The target was an NAD(P)-binding domain-containing protein from Actinomycetes, possibly a single domain of it.

Target sequence: MRIGILGTGTLAAALGEGWARTGHDVVIGGRSRERAENLARRLGHGALAATPRETVTGRDAVLLAVAWDGVAEMLALAGGSDGALAGT

The binder was a 118-residue nanobody, numbered sequentially rather than by an antibody scheme.

Starting sequence: EVQLVESGGGLVQPGGSLRLSCTASGMIFDIRRMGWYRQAPGNQRELAATILDKGIKIYADSVKGRFTISRDKNTVYLQMNSLKPEDTAVYYCHLRLEDAYGRVIDYWGQGTQVTVSS

This is the structural model for those sequences.
């Protein structure tokens, strides 16, 4: 299953590791490319860092792993107003 | 069974160019990723470039602007320009498929050596 994770905090790490280890295709995006890359390396199993828009593109499911205050900004970065999240 | 056939490696001087290719054969369906990883001696294997769904291209920061990945059906290419000694590594073709249960399966090439030295 193709999973995008928006966010790089504790929730993203916990769920991302489980999904990557069990054979899902995990891509991680956030405002900081460095933090997303560090998380992807920690998860292993082919997890990749990408931009928020790339993270949601062509995915079966997307996890919003950001604090409530950051939801609107993260959705904007991912292209939510442009319909990029359609089908997720 | 899936097989990957790589070509295009070799020895070049700094500033030179190489073009890698890799063709996947066998029962190929549901390609999720196709690209290249590299491993220098003493280091872990790291992503160089890959193509995801919808043609999304992901590059390592260290190669961005110098390497160009492209795909035509079951063949992936890596155009490597402005090569530096730090690009010296074994380059592995990587293919990720999805099985009928929605789980990914990774296939790796045998690797092709790229050496950048003057």
């Amino acid at each position: 299953m193709r999973i995008g994770i928006l966010g790089t905090g504790t929730l993203a790490a916990a769920l991302g590791e489980g999904w990557a280890r069990t054979g899902h295709d995990v891509v991680i995006g956030g405002r900081s490319r460095e933090r997303a890359e560090n998380l992807a390396r920690r998860l292993g199993h082919g997890a990749l860092a990408a931009t928020p828009r790339e993270t949601v593109t062509g995915r079966d499911a997307v996890l919003l792993a950001v604090a409530w205050d950051g939801v609107a900004e993260m959705l904007a970065l991912a292209g939510g107003s442009d319909g990029a999240l359609a089908g997720t | 069974e899936v097989q990957l056939v790589e070509s295009g490696g070799g020895l070049v001087q700094p500033g030179g160019s190489l073009r890698l290719s890799c063709t996947a054969s066998g029962m190929i369906f549901d390609i999720r990723r196709m690209g290249w990883y590299r491993q220098a001696p003493g280091n872990q294997r790291e992503l160089a470039a890959t193509i995801l769904d919808k043609g999304i291209k992901i590059y390592a920061d260290s190669v961005k602007g110098r390497f160009t990945i492209s795909r035509d059906k079951n063949t992936v290419y890596l155009q490597m320009n402005s090569l530096k000694p730090e690009d010296t590594a074994v380059y592995y073709c990587h293919l990720r498929l999805e099985d009928a249960y929605g789980r990914v399966i990774d296939y790796w090439g045998q690797g092709t050596q790229v050496t950048v030295s003057s």

The site spanned the target's N-terminal M1 and R2, the stretch from T22 to D25, and helix and loop residues between R33 and D60. All structures and outcomes came from computational prediction, and none was measured in an assay.

## Variant 1: CDR1

Substituting R to T at position 32 and R to I at position 33 made predicted affinity fall sharply. Binder R32 had lain against target R2. Binder R33 had formed a salt bridge with target D25, hydrogen-bonded to the V26 and G46 backbones and packed against L48. The variant could not be placed reliably, and the two effects were inseparable.

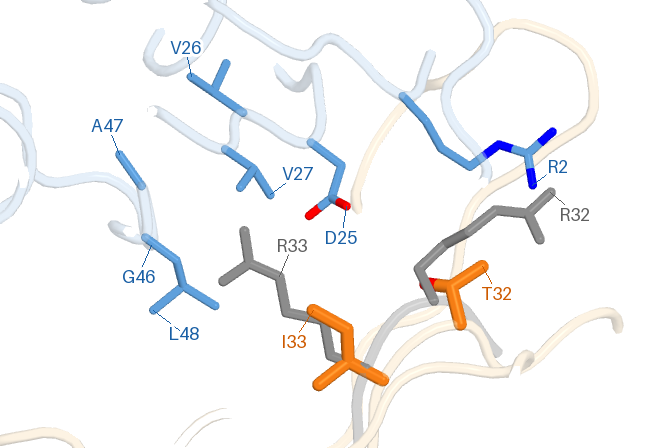
Positions 32 (R to T) and 33 (R to I), overlaid on the earlier pose near target R2, D25 and L48, with old side chains gray, new ones orange and target residues blue. The close-ups each come from a single predicted structure, whose polar contacts are dashed; the text counts only contacts that most of the models share.

## Variant 2: CDR2 and CDR3

With D to E at position 53 and G to Y at position 102, predicted affinity fell. E53 kept the salt bridges to target R2 and R59, and Y102 kept the backbone hydrogen bond to target M1. These largely preserved contacts did not explain the decline.

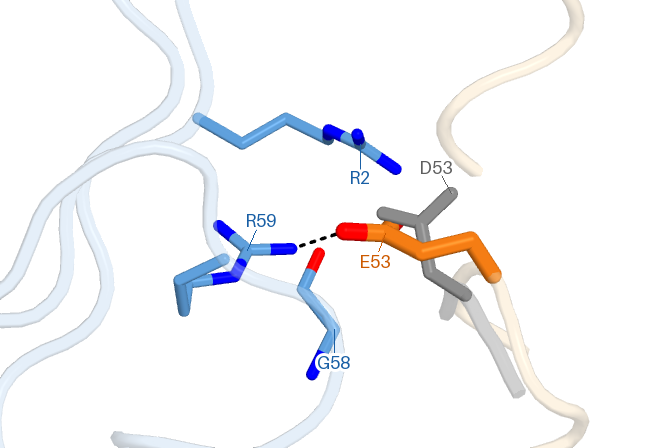
D to E at position 53, with target R2 and R59.

## Variant 3: CDR2 and CDR3

Predicted affinity rose with I to L at position 58 and G to R at position 102. Position 58 shifted from target E54 to L48 and A50, more natural partners for a hydrocarbon side chain. R102 retained the backbone bond to target M1, packed against that residue and formed a salt bridge with D60, despite approaching the like-charged R2. Either substitution could have helped, and both entered the running best.

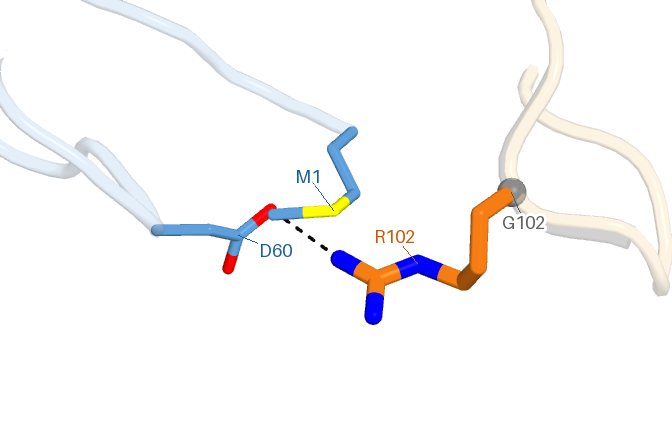
G to R at position 102, with target M1 and D60.

## Variant 4: CDR1

R to E at position 32 lowered predicted affinity. The substitution removed a like-charge pairing with target R2 and added a salt bridge to R59, but it put a carboxylate against target D25. With both charges close by, reversing the sign probably exchanged one repulsion for another.

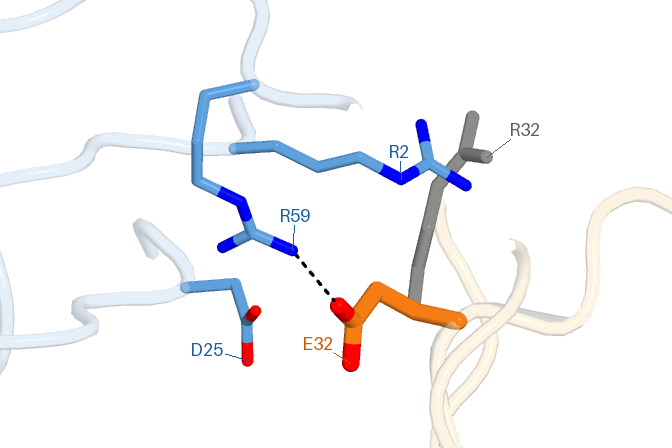
R to E at position 32, with target R2, D25 and R59.

## Variant 5: CDR2 and CDR3

Combining D to F at position 53 with R to S at position 96 produced a large fall in predicted affinity. D53 had paired with target R2 and R59, while R96 had paired with target D25 and hydrogen-bonded to the H45 backbone. No dependable pose emerged, plausibly because neither replacement could form salt bridges.

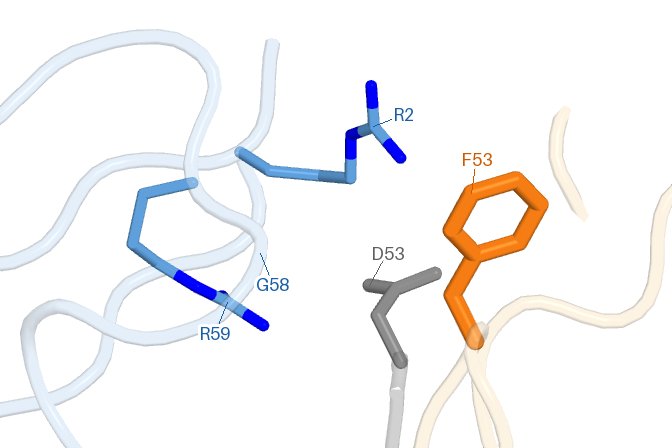
D to F at position 53, with target R2 and R59.

## Variant 6: CDR2

After I to W at position 56, predicted affinity fell steeply. The isoleucine had rested against target E54 and T57. Tryptophan gained a hydrogen bond to E54, but both it and binder K54 lost contact with T57, suggesting that the ring was too bulky here.

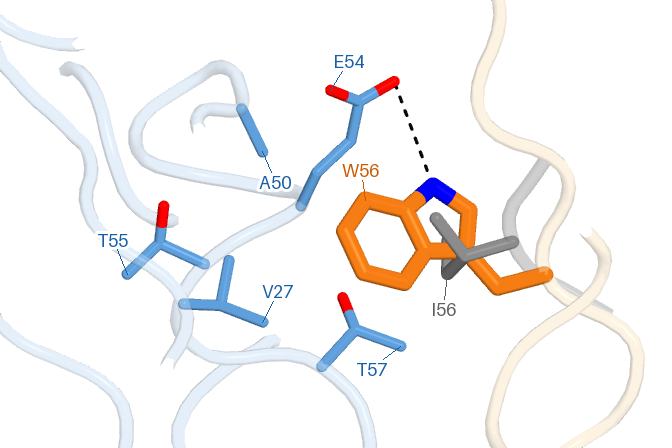
I to W at position 56, with target E54 and T57.

## Variant 7: CDR1 and CDR2

R to Y at position 32, together with L to I at position 58, greatly reduced predicted affinity. Y32 hydrogen-bonded to the target M1 backbone and contacted M1, R2 and D25, whereas I58 only grazed target L48, A49 and A50. Looser packing at 58 or excess bulk at 32 may have been responsible.

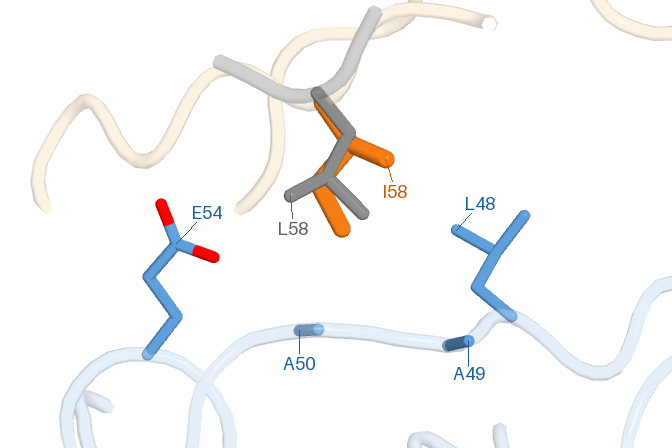
L to I at position 58, with target L48, A49 and A50.

## Variant 8: CDR1

Predicted affinity fell sharply on substituting R to L at position 33. No reliable pose was found. Leucine could offer a nonpolar surface to target L48, but neither the salt bridge to D25 nor the hydrogen bonds to the target backbone. Arginine's charged tip therefore appeared important.

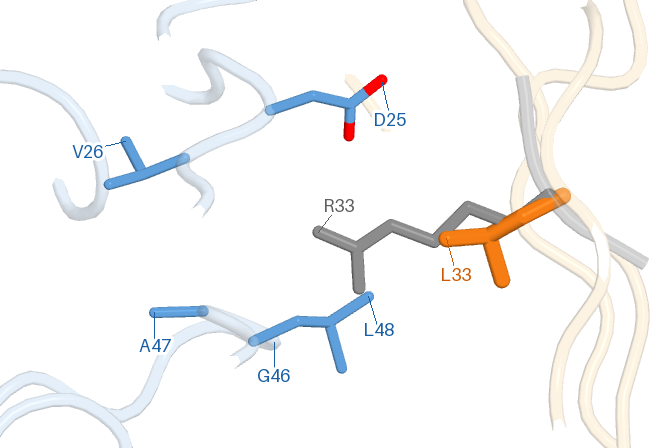
R to L at position 33, with target D25, G46 and L48.

## Variant 9: CDR2

L to Y at position 58 brought a large drop in predicted affinity. Tyrosine packed against target L48 and A49 instead of L48 and A50, and the neighbouring binder Y59 lost its backbone hydrogen bond to target R33. The ring probably disturbed the seating of this segment.

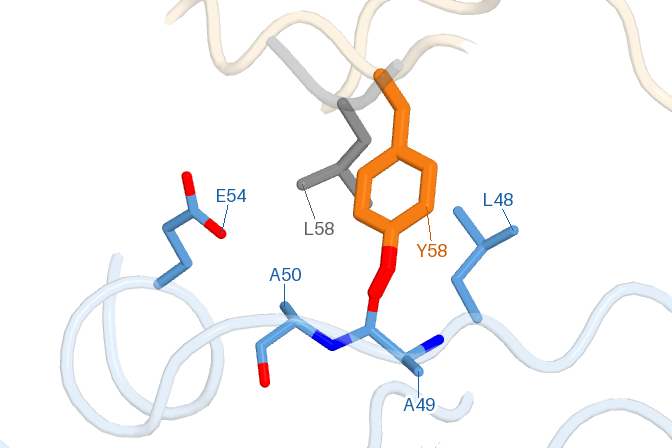
L to Y at position 58, with target L48, A49 and A50.

## Variant 10: CDR2 and CDR3

With L to F at position 58 and R to T at position 103, predicted affinity fell far below that of the running best. L58 had contacted target L48 and A50, and R103 target G23. The new pose was uncertain. A poor aromatic fit at 58 would agree with variant 9, although T103 may have contributed.

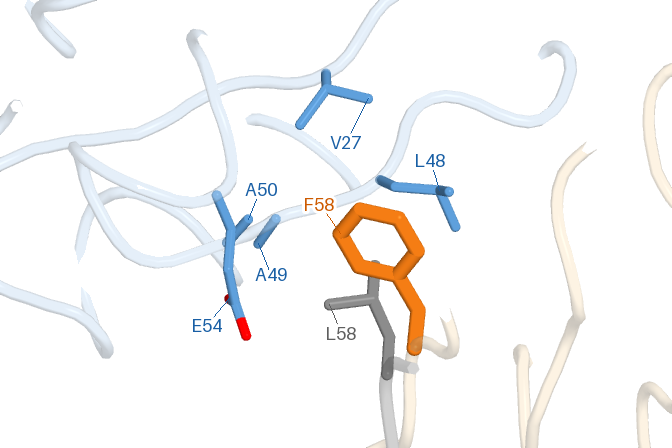
L to F at position 58, with target L48 and A50.

## Variant 11: CDR3

Substituting V to I at position 104 cut predicted affinity sharply. Valine had made a backbone hydrogen bond with target G23 while packing against G23 and D25. One extra carbon left no trustworthy pose, hinting at little spare room so close to the target backbone.

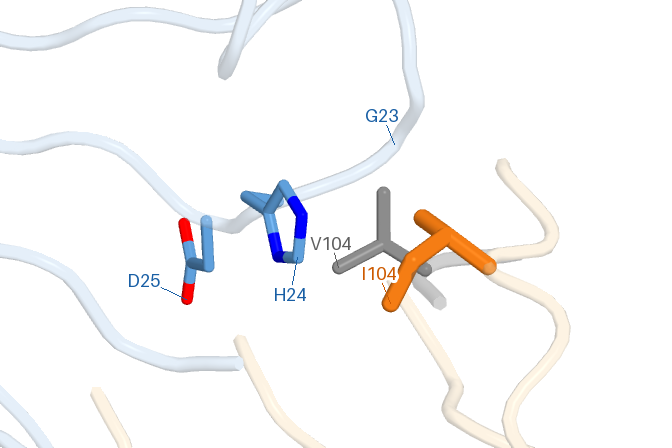
V to I at position 104, with target G23, H24 and D25.

## Variant 12: CDR1 and CDR3

A steep fall in predicted affinity followed R to S at position 33 and V to N at position 104. The complex could not be modelled with confidence. Serine lacked arginine's charge and reach toward target D25, and asparagine put a polar group where valine had packed against target G23 and D25. Either might have sufficed.

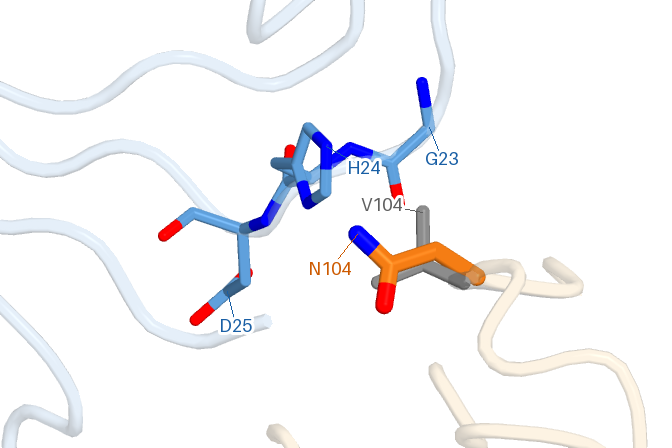
V to N at position 104, overlaid on the earlier pose beside target G23, H24 and D25.

## Variant 13: CDR1

R to I at position 32 raised predicted affinity. Isoleucine packed against target R2 and D25 without repelling either. R2 also gained salt bridges with binder D30 and E98 and a hydrogen bond with the backbone of binder I31. A compact, neutral side chain seemed to suit this spot between opposite charges, and the variant became the running best.

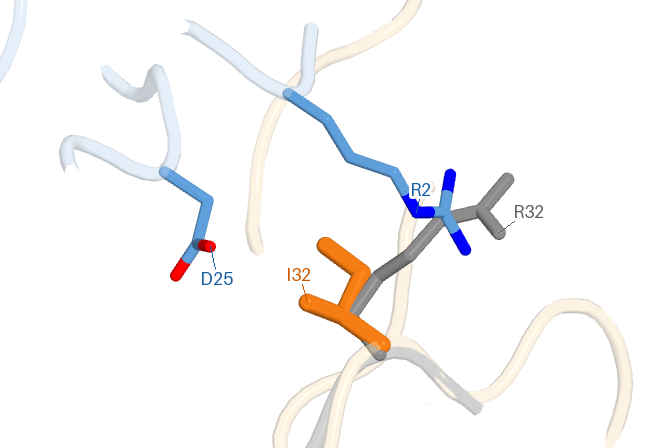
R to I at position 32, with target R2 and D25.

## Variant 14: CDR2 and CDR3

Predicted affinity fell with L to N at position 52 and R to L at position 103. Position 52 touched the target only marginally before and after. L103 stayed against target G23 but lacked the hydrogen bond that arginine had made to the T22 backbone in the running best, a possible cause.

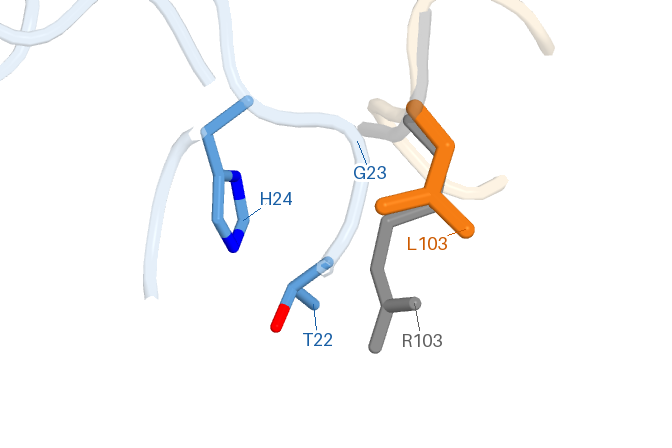
R to L at position 103, with target T22 and G23.

## Variant 15: CDR1

I to T at position 31 and I to L at position 32 together lowered predicted affinity. L32 still packed against target R2 and D25, but T31 made no consistent contact, and binder D30 lost its salt bridge to R2. Either substitution may have loosened the loop's hold on that arginine.

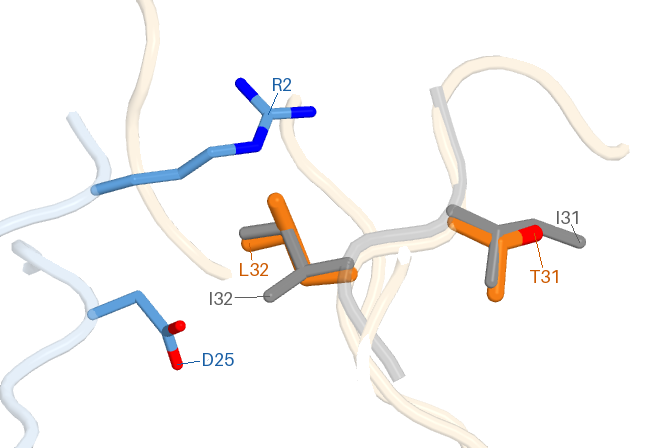
Positions 31 (I to T) and 32 (I to L), with target R2 and D25.

## Variant 16: CDR3

When E to D at position 98 was paired with R to F at position 102, predicted affinity fell sharply. The shorter D98 lost the salt bridge to target R2 and the hydrogen bond to the M1 backbone, yet remained near the like-charged D60. F102 kept its backbone bond to target M1 but lost the packing there and the D60 salt bridge. Both losses plausibly mattered.

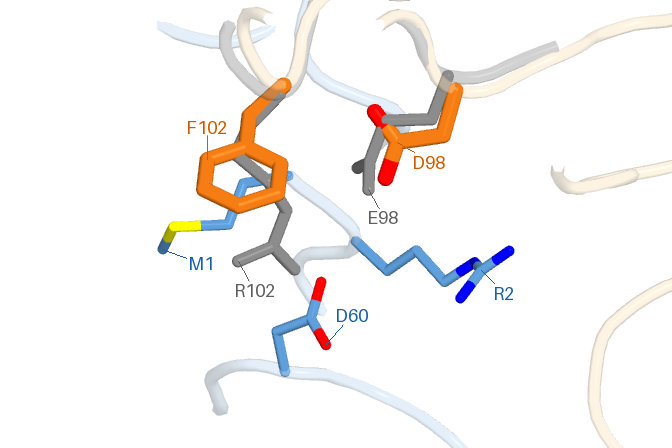
Positions 98 (E to D) and 102 (R to F), with target M1, R2 and D60.

## The final design

Variant 13 was the best overall, carrying R to I at position 32, I to L at position 58 and G to R at position 102. Its interface was modelled with confidence, and its predicted affinity was far above that of the starting nanobody.

Final sequence: EVQLVESGGGLVQPGGSLRLSCTASGMIFDIIRMGWYRQAPGNQRELAATILDKGIKLYADSVKGRFTISRDKNTVYLQMNSLKPEDTAVYYCHLRLEDAYRRVIDYWGQGTQVTVSS

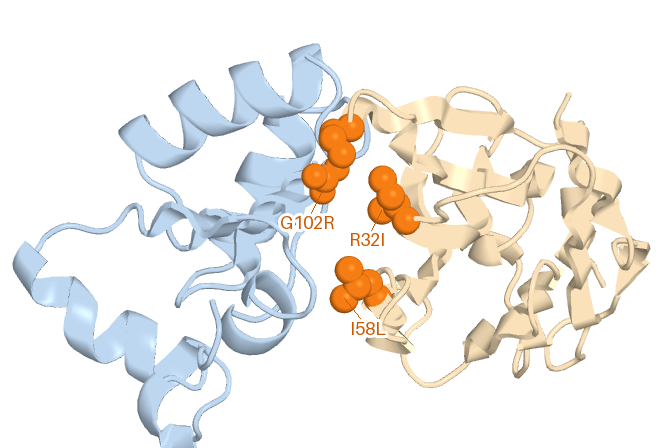
The final complex, with the target pale blue, the binder pale orange and the substituted side chains as orange spheres.

## What the predictions favored

The predictions favored charge matched to each partner: binder R33 and R96 for target D25, binder D30, D53 and E98 for target R2, and binder R102 for target D60. Of these, only R33 was tested alone. Between target R2 and D25, binder position 32 did better with neutral isoleucine than with either charge.

Elsewhere, the favored side chains were aliphatic and closely fitted: I56 against target E54 and T57, L58 against target L48 and A50, and V104 against target G23 to D25. Backbone hydrogen bonds from binder positions 102 and 104 to target M1 and G23 helped seat CDR3. The changes to avoid were aromatic rings at 56 or 58, extra bulk at 104, an acid at 32 and loss of the arginine at binder position 33.